The target is a DUF1707 domain-containing protein from Brevibacterium.

Target sequence: MIVSADDQSAEPPEDPALTMRIGYLEREAAVETLRTAAGDSRITLAELDERMELVEAARFPIDLDRALEGIVTELPSARARADAEGRPSRGAAADDLGWSPETREVLHAPWAGLIRRGRWPVRPYLRCEPAGVLLELNFLEVETDLTTIDIDVAARTGTMRVVVPDSWGIDITGLKRSKIAVVTFKANEAAREGHPILRIGGSIGSGVIQALGPTGRQRRRLGM

Starting minibinder: MTEKELIKLRKELVEQGQKMMYEYAAKTPGGDVTMQDGSPKEREKYFKTWKKLLKVIEELEKQ

Modelled complex:
């Protein structure tokens, strides 16, 4: 029907969740989300495989919604609509977190990994959530007056690494693990006077933790 | 047995993860590094081995 009302009305905005083709970046983000959920045991490996097929077949953001149902707070369709409206991605910075054991600064590594290094501001209470390849905290260039840095690890199968100067101590006695977890401890248990100790608790499940001093290359580069 | 396979897979993943992380970090200026921007081919290779690892872990945890 050629309806003159259609000619007289402003056309409604097209829904980008139905009309904007996804690209490499959207597909990779969905894959990373699924891998992280599997590493966190929020989905099974069988479910991971099923959802990965949905990602591979997806052409529009709405198709990704099915793949990510139940494991994200913002679905790809909603993100696409927000982008079309110019709304920024929600990343709430909680500057008041990390100063008490009840309000820890949370480091949730994506599956592919996160390395924190350089002269970063260390807060005394951290929660670390490795999900896959690696979550590394490198303290070699950190300057701090803290005497204790309290780290709560929450991992199922992921890898956690901490790297500290020789003057620092690391206490992992509070860390729980299964019989098949791997612990590598090549650092000092006691801190030298005036230097911090890392107190590491929580659980690595069946994952890996590496507590290390500097490598020879790091020592040369940093003058240690 | 599955314990031998676990050890083999963990060694393989350590080597692949170090290579993947090292190559990306060397190209990035200082500061925080996320591996989400790393090589898709290296991530896929790691992921295939990692899935095998998870299956072995699940089997061993049932005991």
């Amino acid at each position: 029907m050629i309806v003159s009302a259609d000619d007289q009305s402003a056309e409604p905005p097209e829904d980008p969740a139905l009309t904007m083709r996804i690209g490499y970046l959207e597909r990779e983000a969905a894959v990373e989300t699924l891998r992280t959920a599997a590493g966190d045991s929020r989905i099974t490996l069988a479910e991971l495989d099923e959802r990965m097929e949905l990602v591979e077949a997806a052409r529009f953001p709405i198709d990704l919604d099915r793949a990510l149902e139940g494991i994200v707070t913002e679905l790809p369709s909603a993100r696409a609509r927000a982008d079309a409206e110019g709304r920024p991605s929600r990343g709430a910075a909680a500057d008041d977190l990390g100063w008490s054991p009840e309000t820890r600064e949370v480091l949730h590594a994506p599956w592919a990994g996160l390395i924190r290094r350089g002269r970063w501001p260390v807060r005394p209470y951290l929660r670390c959530e490795p999900a896959g390849v690696l979550l590394e905290l490198n303290f070699l260039e950190v300057e701090t007056d803290l005497t204790t840095i309290d780290i709560d690890v929450a991992a199922r199968t992921g890898t956690m690494r901490v790297v500290v100067p020789d003057s620092w101590g690391i206490d992992i006695t509070g860390l729980k693990r299964s019989k098949i977890a791997v612990v590598t401890f090549k650092a000092n248990e006691a801190a030298r006077e005036g230097h911090p100790i890392l107190r590491i608790g929580g659980s690595i499940g069946s994952g890996v933790i590496q507590a290390l001093g500097p490598t020879g290359r790091q020592r040369r580069r940093l003058g240690m | 047995m599955t314990e031998k396979e676990l050890i083999k897979l963990r060694k393989e993943l350590v080597e692949q993860g170090q290579k993947m992380m090292y190559e990306y970090a060397a190209k990035t200026p200082g500061g925080d590094v996320t591996m989400q921007d790393g090589s898709p081919k290296e991530r896929e290779k790691y992921f295939k081995t990692w899935k095998k690892l998870l299956k072995v872990i699940e089997e061993l945890e049932k005991q």

All structures and binding effects here, however plausible, are computed predictions rather than measurements.

## Design 1

Problem: Is Gln18Glu/Met35Tyr/Lys51Ser bad news for the starting binder, our reference?

Solution: Yes, predicted binding is weaker. Binder Glu18 gains a salt bridge to target Arg161, but Ser51 loses one to target Asp49, and loop residue 35 loses its backbone hydrogen bond to target Gly113. The losses may outweigh the gain.

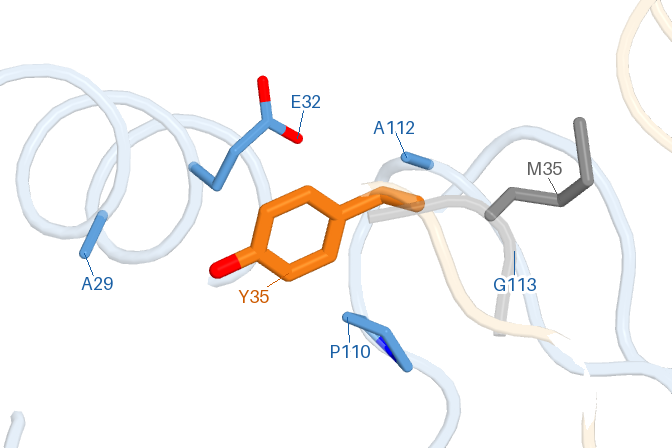
Met35Tyr near target Glu32, Pro110 and Gly113, with the old side chain gray, the new orange and target residues blue. In every panel, a dashed line is a polar contact in that particular model; some don't hold up in repeat predictions, and the text doesn't count them.

## Design 2

Problem: Is Pro29Trp/Tyr46Lys likely to hurt the interaction?

Solution: Yes, it is predicted to hurt greatly. In the reference, Pro29 grazes target Arg117, while Tyr46, on the second helix, rests against target Trp111 and Val133. The variant cannot be placed reliably, so its contacts are unknown; lysine may suit that hydrophobic patch poorly.

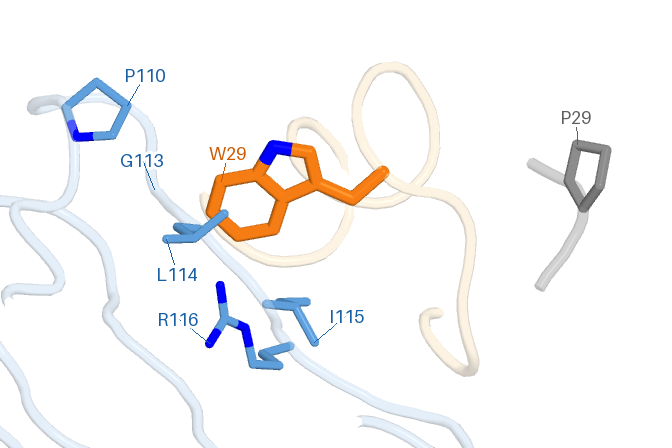
Pro29Trp laid onto the reference pose, with target Leu114, Ile115 and Arg116.

## Design 3

Problem: Does Gln36Asn/Lys51Tyr outperform the reference?

Solution: No, they are predicted to bind alike. The shorter Asn36 loses packing against target Glu32 and Pro110. Tyr51 trades the salt bridge to target Asp49 for a hydrogen bond and packs against target Leu45, perhaps compensating.

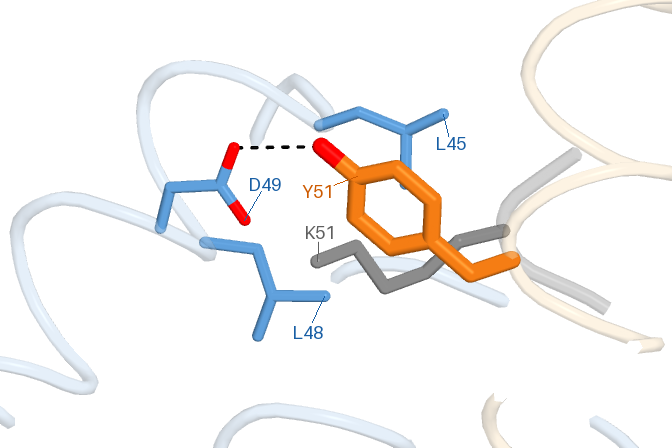
Lys51Tyr with target Leu45, Leu48 and Asp49.

## Design 4

Problem: How would Gln36Leu/Trp50Tyr change engagement with the target?

Solution: It greatly weakens predicted engagement. Leu36 meets target Ala112 instead of Glu32 and Pro110. Tyr50 keeps target Trp111 and hydrogen-bonds to the Ala131 backbone, but leaves the target helix at Ala38 and Gly39, possibly because its ring is smaller.

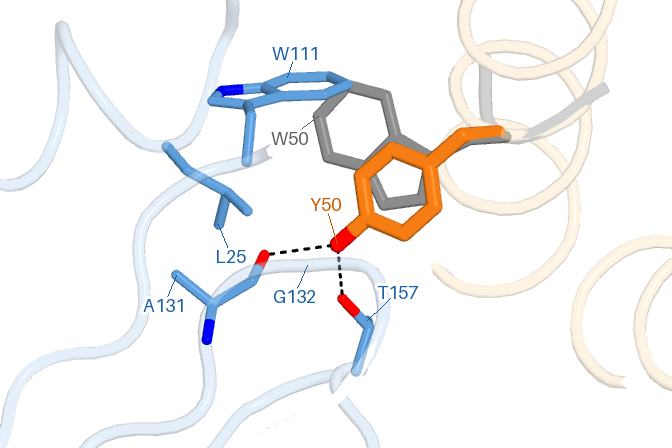
Trp50Tyr with target Trp111, Ala131 and Gly132, the old binder laid onto the new pose.

## Design 5

Problem: Could Ala25Leu/Tyr46Trp/Phe47Leu weaken the interaction?

Solution: Yes, predicted binding falls sharply. Leu25 loses a backbone hydrogen bond to target Arg117, while Trp46 retains tyrosine's partners. Leu47 keeps target Arg35 but loses Leu48, Met52 and Trp111, suggesting leucine cannot span the surface phenylalanine covers.

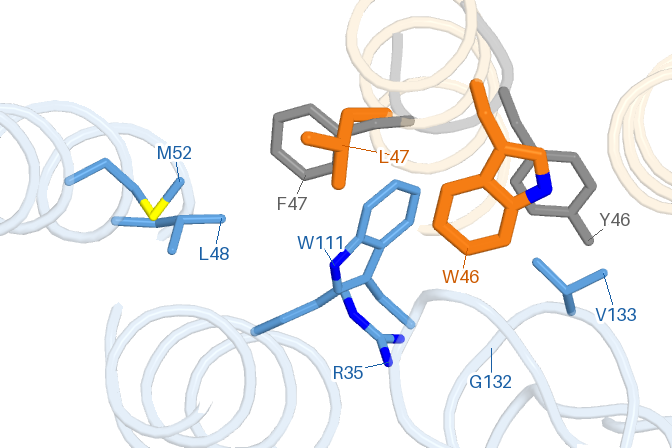
Phe47Leu and Tyr46Trp with target Arg35, Leu48, Met52 and Trp111.

## Design 6

Problem: Would Tyr46Asp/Lys51Tyr/Glu61Tyr be worth keeping?

Solution: No, predicted binding declines steeply. The binder shifts: Asp46 leaves target Trp111 and Val133, Tyr51 moves onto target Trp111, and positions 51 and 61 lose their salt bridges. A small, charged aspartate probably replaces the ring at 46 poorly.

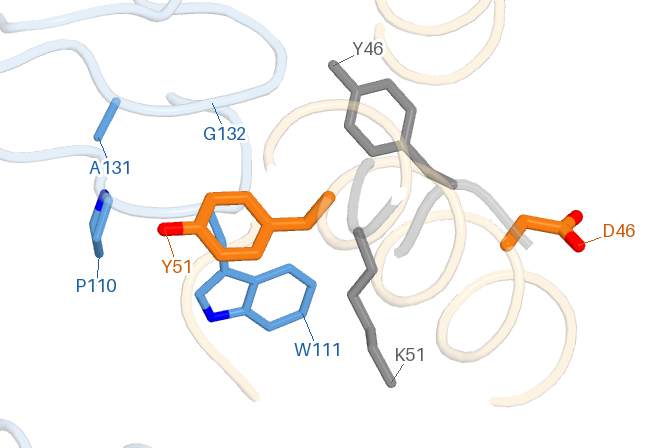
Lys51Tyr and Tyr46Asp with target Trp111 and Gly132, the old binder laid onto the new pose.

## Design 7

Problem: May I ask whether Asp32Pro/Glu61Tyr is bad news?

Solution: Neither good nor bad; predicted binding holds. Salt bridges to target Arg116 and Arg156 disappear, while Tyr61 keeps a hydrogen bond to target Ser206. The bridges may be dispensable, or offset by new first-helix packing against target Val208 and Arg161.

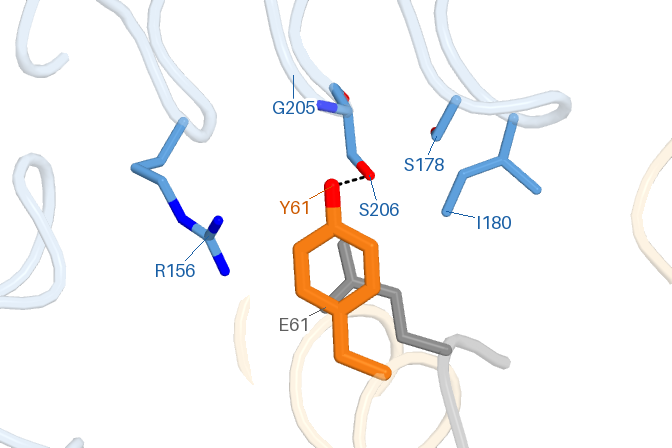
Glu61Tyr with target Arg156 and Ser206.

## Design 8

Problem: Is Val33Asn/Arg43Lys/Leu60Ala likely to hurt binding?

Solution: Yes, the prediction is worse. All three positions keep their respective target partners, Ile115, Glu28 and Ile180. Packing against target Glu32 and Met52 is lost elsewhere, but the contacts offer no clear explanation.

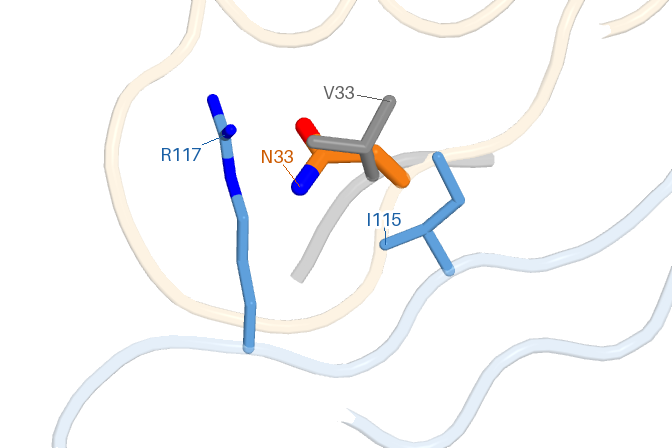
Val33Asn with target Ile115 and Arg117.

## Design 9

Problem: Does Pro29Val/Leu60Ile outperform the reference?

Solution: No, modelled binding is similar. Val29 reaches target Arg119, Trp120 and Pro121, where proline only brushes Arg117, and Ile60 preserves hydrophobic contact with target Ile180. Extra loop contact brings no evident benefit.

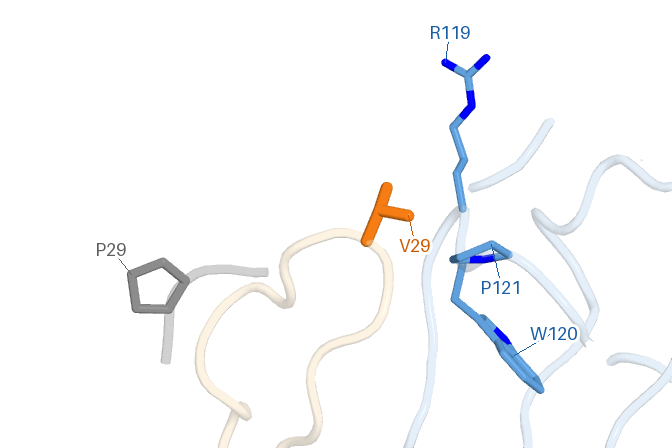
Pro29Val with target Arg119, Trp120 and Pro121, the old binder laid onto the new pose.

## Design 10

Problem: How would Asp32His/Tyr46Phe change engagement?

Solution: It weakens predicted engagement. His32 exchanges the salt bridge to target Arg116 for packing against Leu114; Phe46 still meets target Trp111 and Val133. Since Design 7 tolerates losing that bridge, tyrosine's hydroxyl may matter, though no contact shows why.

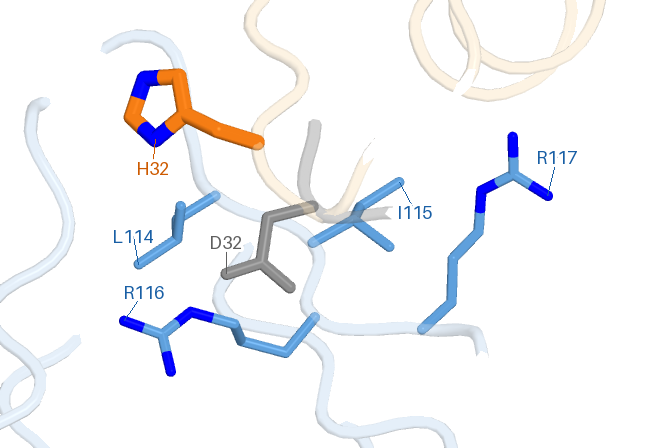
Asp32His with target Leu114 and Arg116.

## Design 11

Problem: Could Gln18Glu/Gly31Tyr weaken the interaction?

Solution: Unlikely; predicted binding stays similar. Glu18 pairs with target Arg161 but approaches target Glu136, so attraction and repulsion may cancel. Tyr31 adds backbone pairing with target Arg117 and packing around Trp120, without net gain.

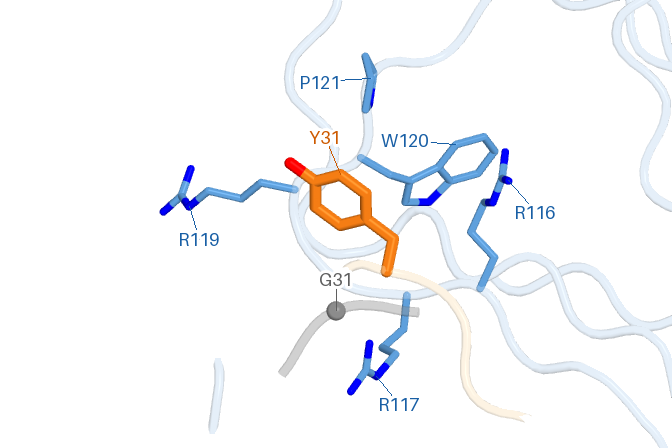
Gly31Tyr with target Arg117, Arg119 and Trp120.

## Design 12

Problem: Would Ala25Leu/Glu61His be worth keeping?

Solution: Not especially; predicted binding barely changes. Leu25 swaps a backbone hydrogen bond for packing against target Ile115 and Arg117. His61 keeps target Ser206 but loses the Arg156 bridge. Tolerance of Leu25 suggests Design 5 suffers from its changes at 46 and 47.

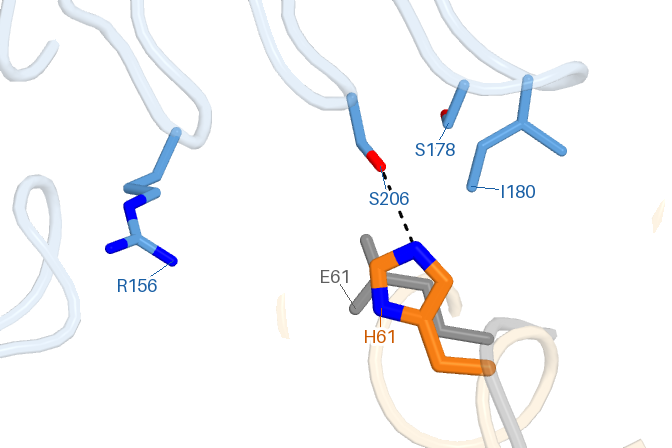
Glu61His with target Arg156 and Ser206.

## Design 13

Problem: Is Tyr22Trp/Gly31Asp/Lys48Glu bad news for binding?

Solution: No, predicted binding improves, and this becomes the reference. Asp31 pairs backbones with target Arg117 and packs against it, and binder Gly30 also hydrogen-bonds to it. Trp22 loses tyrosine's hydrogen bond to target Arg217; neither it nor Glu48 makes steady contact. Added negative charge may suit this arginine-rich region, but no substitution is isolated.

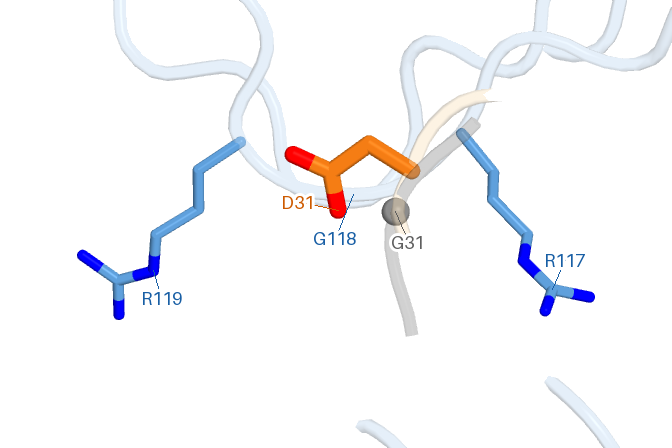
Gly31Asp with target Arg117, Gly118 and Arg119.

## Design 14

Problem: Is Gln36Leu/Trp50Tyr likely to hurt the new reference?

Solution: No, predicted binding stays about the same. Tyr50 again trades target Ala38 and Gly39 for Ala131 and Gly132, but Leu36 now keeps target Glu32 and adds Pro110. That may explain the contrast with Design 4: a substitution's effect depends on its background.

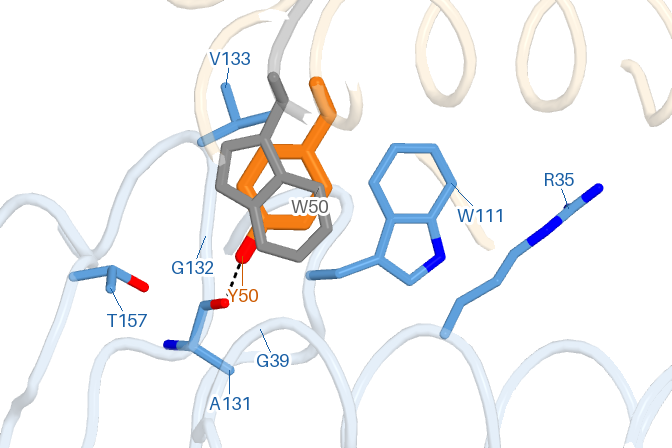
Trp50Tyr with target Gly39, Trp111 and Ala131.

## Design 15

Problem: Does Gly30Ser/Trp50Phe/Glu58Lys outperform the reference?

Solution: No, it is predicted to underperform badly. Ser30 keeps its bond to target Arg117, and Lys58 loses a slight contact with target Leu45. Phe50 leaves target Ala38 for Gly132 and Val133. Binder Lys51's bridge to target Asp49 also breaks, suggesting a disturbed second-helix fit.

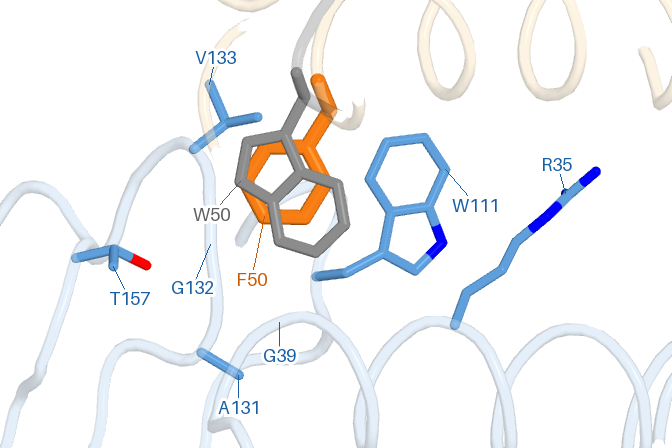
Trp50Phe with target Trp111, Gly132 and Val133.

## Design 16

Problem: How would Asp31Pro/Trp50Phe change engagement?

Solution: It weakens predicted engagement. Pro31 keeps backbone pairing with target Arg117 and reaches Trp120, while Phe50 again leaves target Ala38. Phenylalanine is the suspect shared with Design 15, though losing Asp31's charge may contribute.

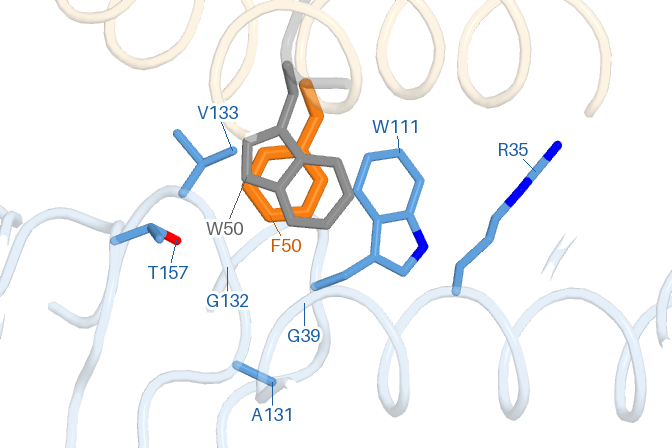
Trp50Phe with target Gly39, Trp111 and Val133.

## Design 17

Problem: Could Ile7Phe/Gly17Leu weaken the interaction?

Solution: Unlikely; predicted binding strengthens, and both substitutions are kept. Neither first-helix position makes steady contact in the reference. Now Phe7 lies against target Ile180 and Val182, and Leu17 against target Leu134. Together they probably bury more hydrophobic surface, outweighing binder Met35's lost contact with target Gly113.

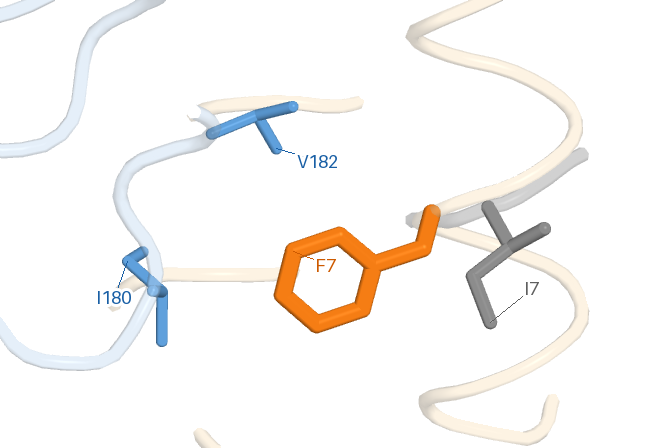
Ile7Phe with target Ile180 and Val182.

## What the predictions favor

Design 17 is best overall, carrying Ile7Phe/Gly17Leu/Tyr22Trp/Gly31Asp/Lys48Glu, and is predicted to bind far better than the start.

Final sequence: MTEKELFKLRKELVEQLQKMMWEYAAKTPGDDVTMQDGSPKEREKYFETWKKLLKVIEELEKQ

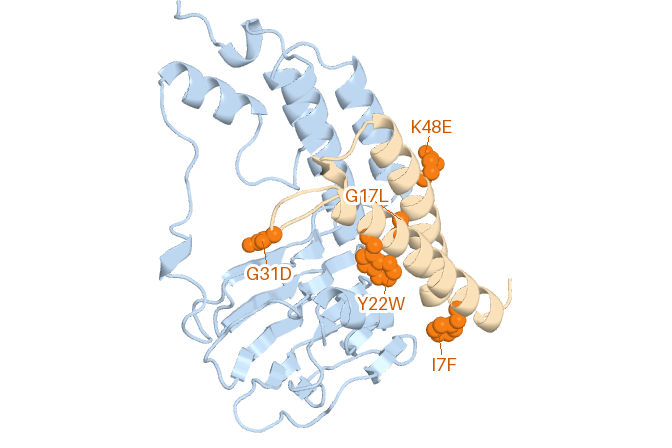
The final complex, with the target pale blue, the binder pale orange and side chains that differ from the start as orange spheres.

On the binder's first helix, the predictions favor large hydrophobic residues at 7 and 17, facing target Ile180, Val182 and Leu134, alongside binder Arg10's hydrogen bonds to the target backbone. In the loop, they favor backbone pairing of Asp31 and Val33 with target Arg117 and Ile115. On the second helix, they favor aromatic Tyr46, Phe47 and Trp50 around target Trp111.

Changes to that aromatic cluster are best avoided. Although none is tested alone, every design replacing Tyr46 or Phe47, or introducing Phe50, fares worse, and Tyr50 is tolerated in only one background. Salt bridges from binder positions 32, 51 and 61 appear replaceable, and extra packing near target Trp120 brings no predicted gain.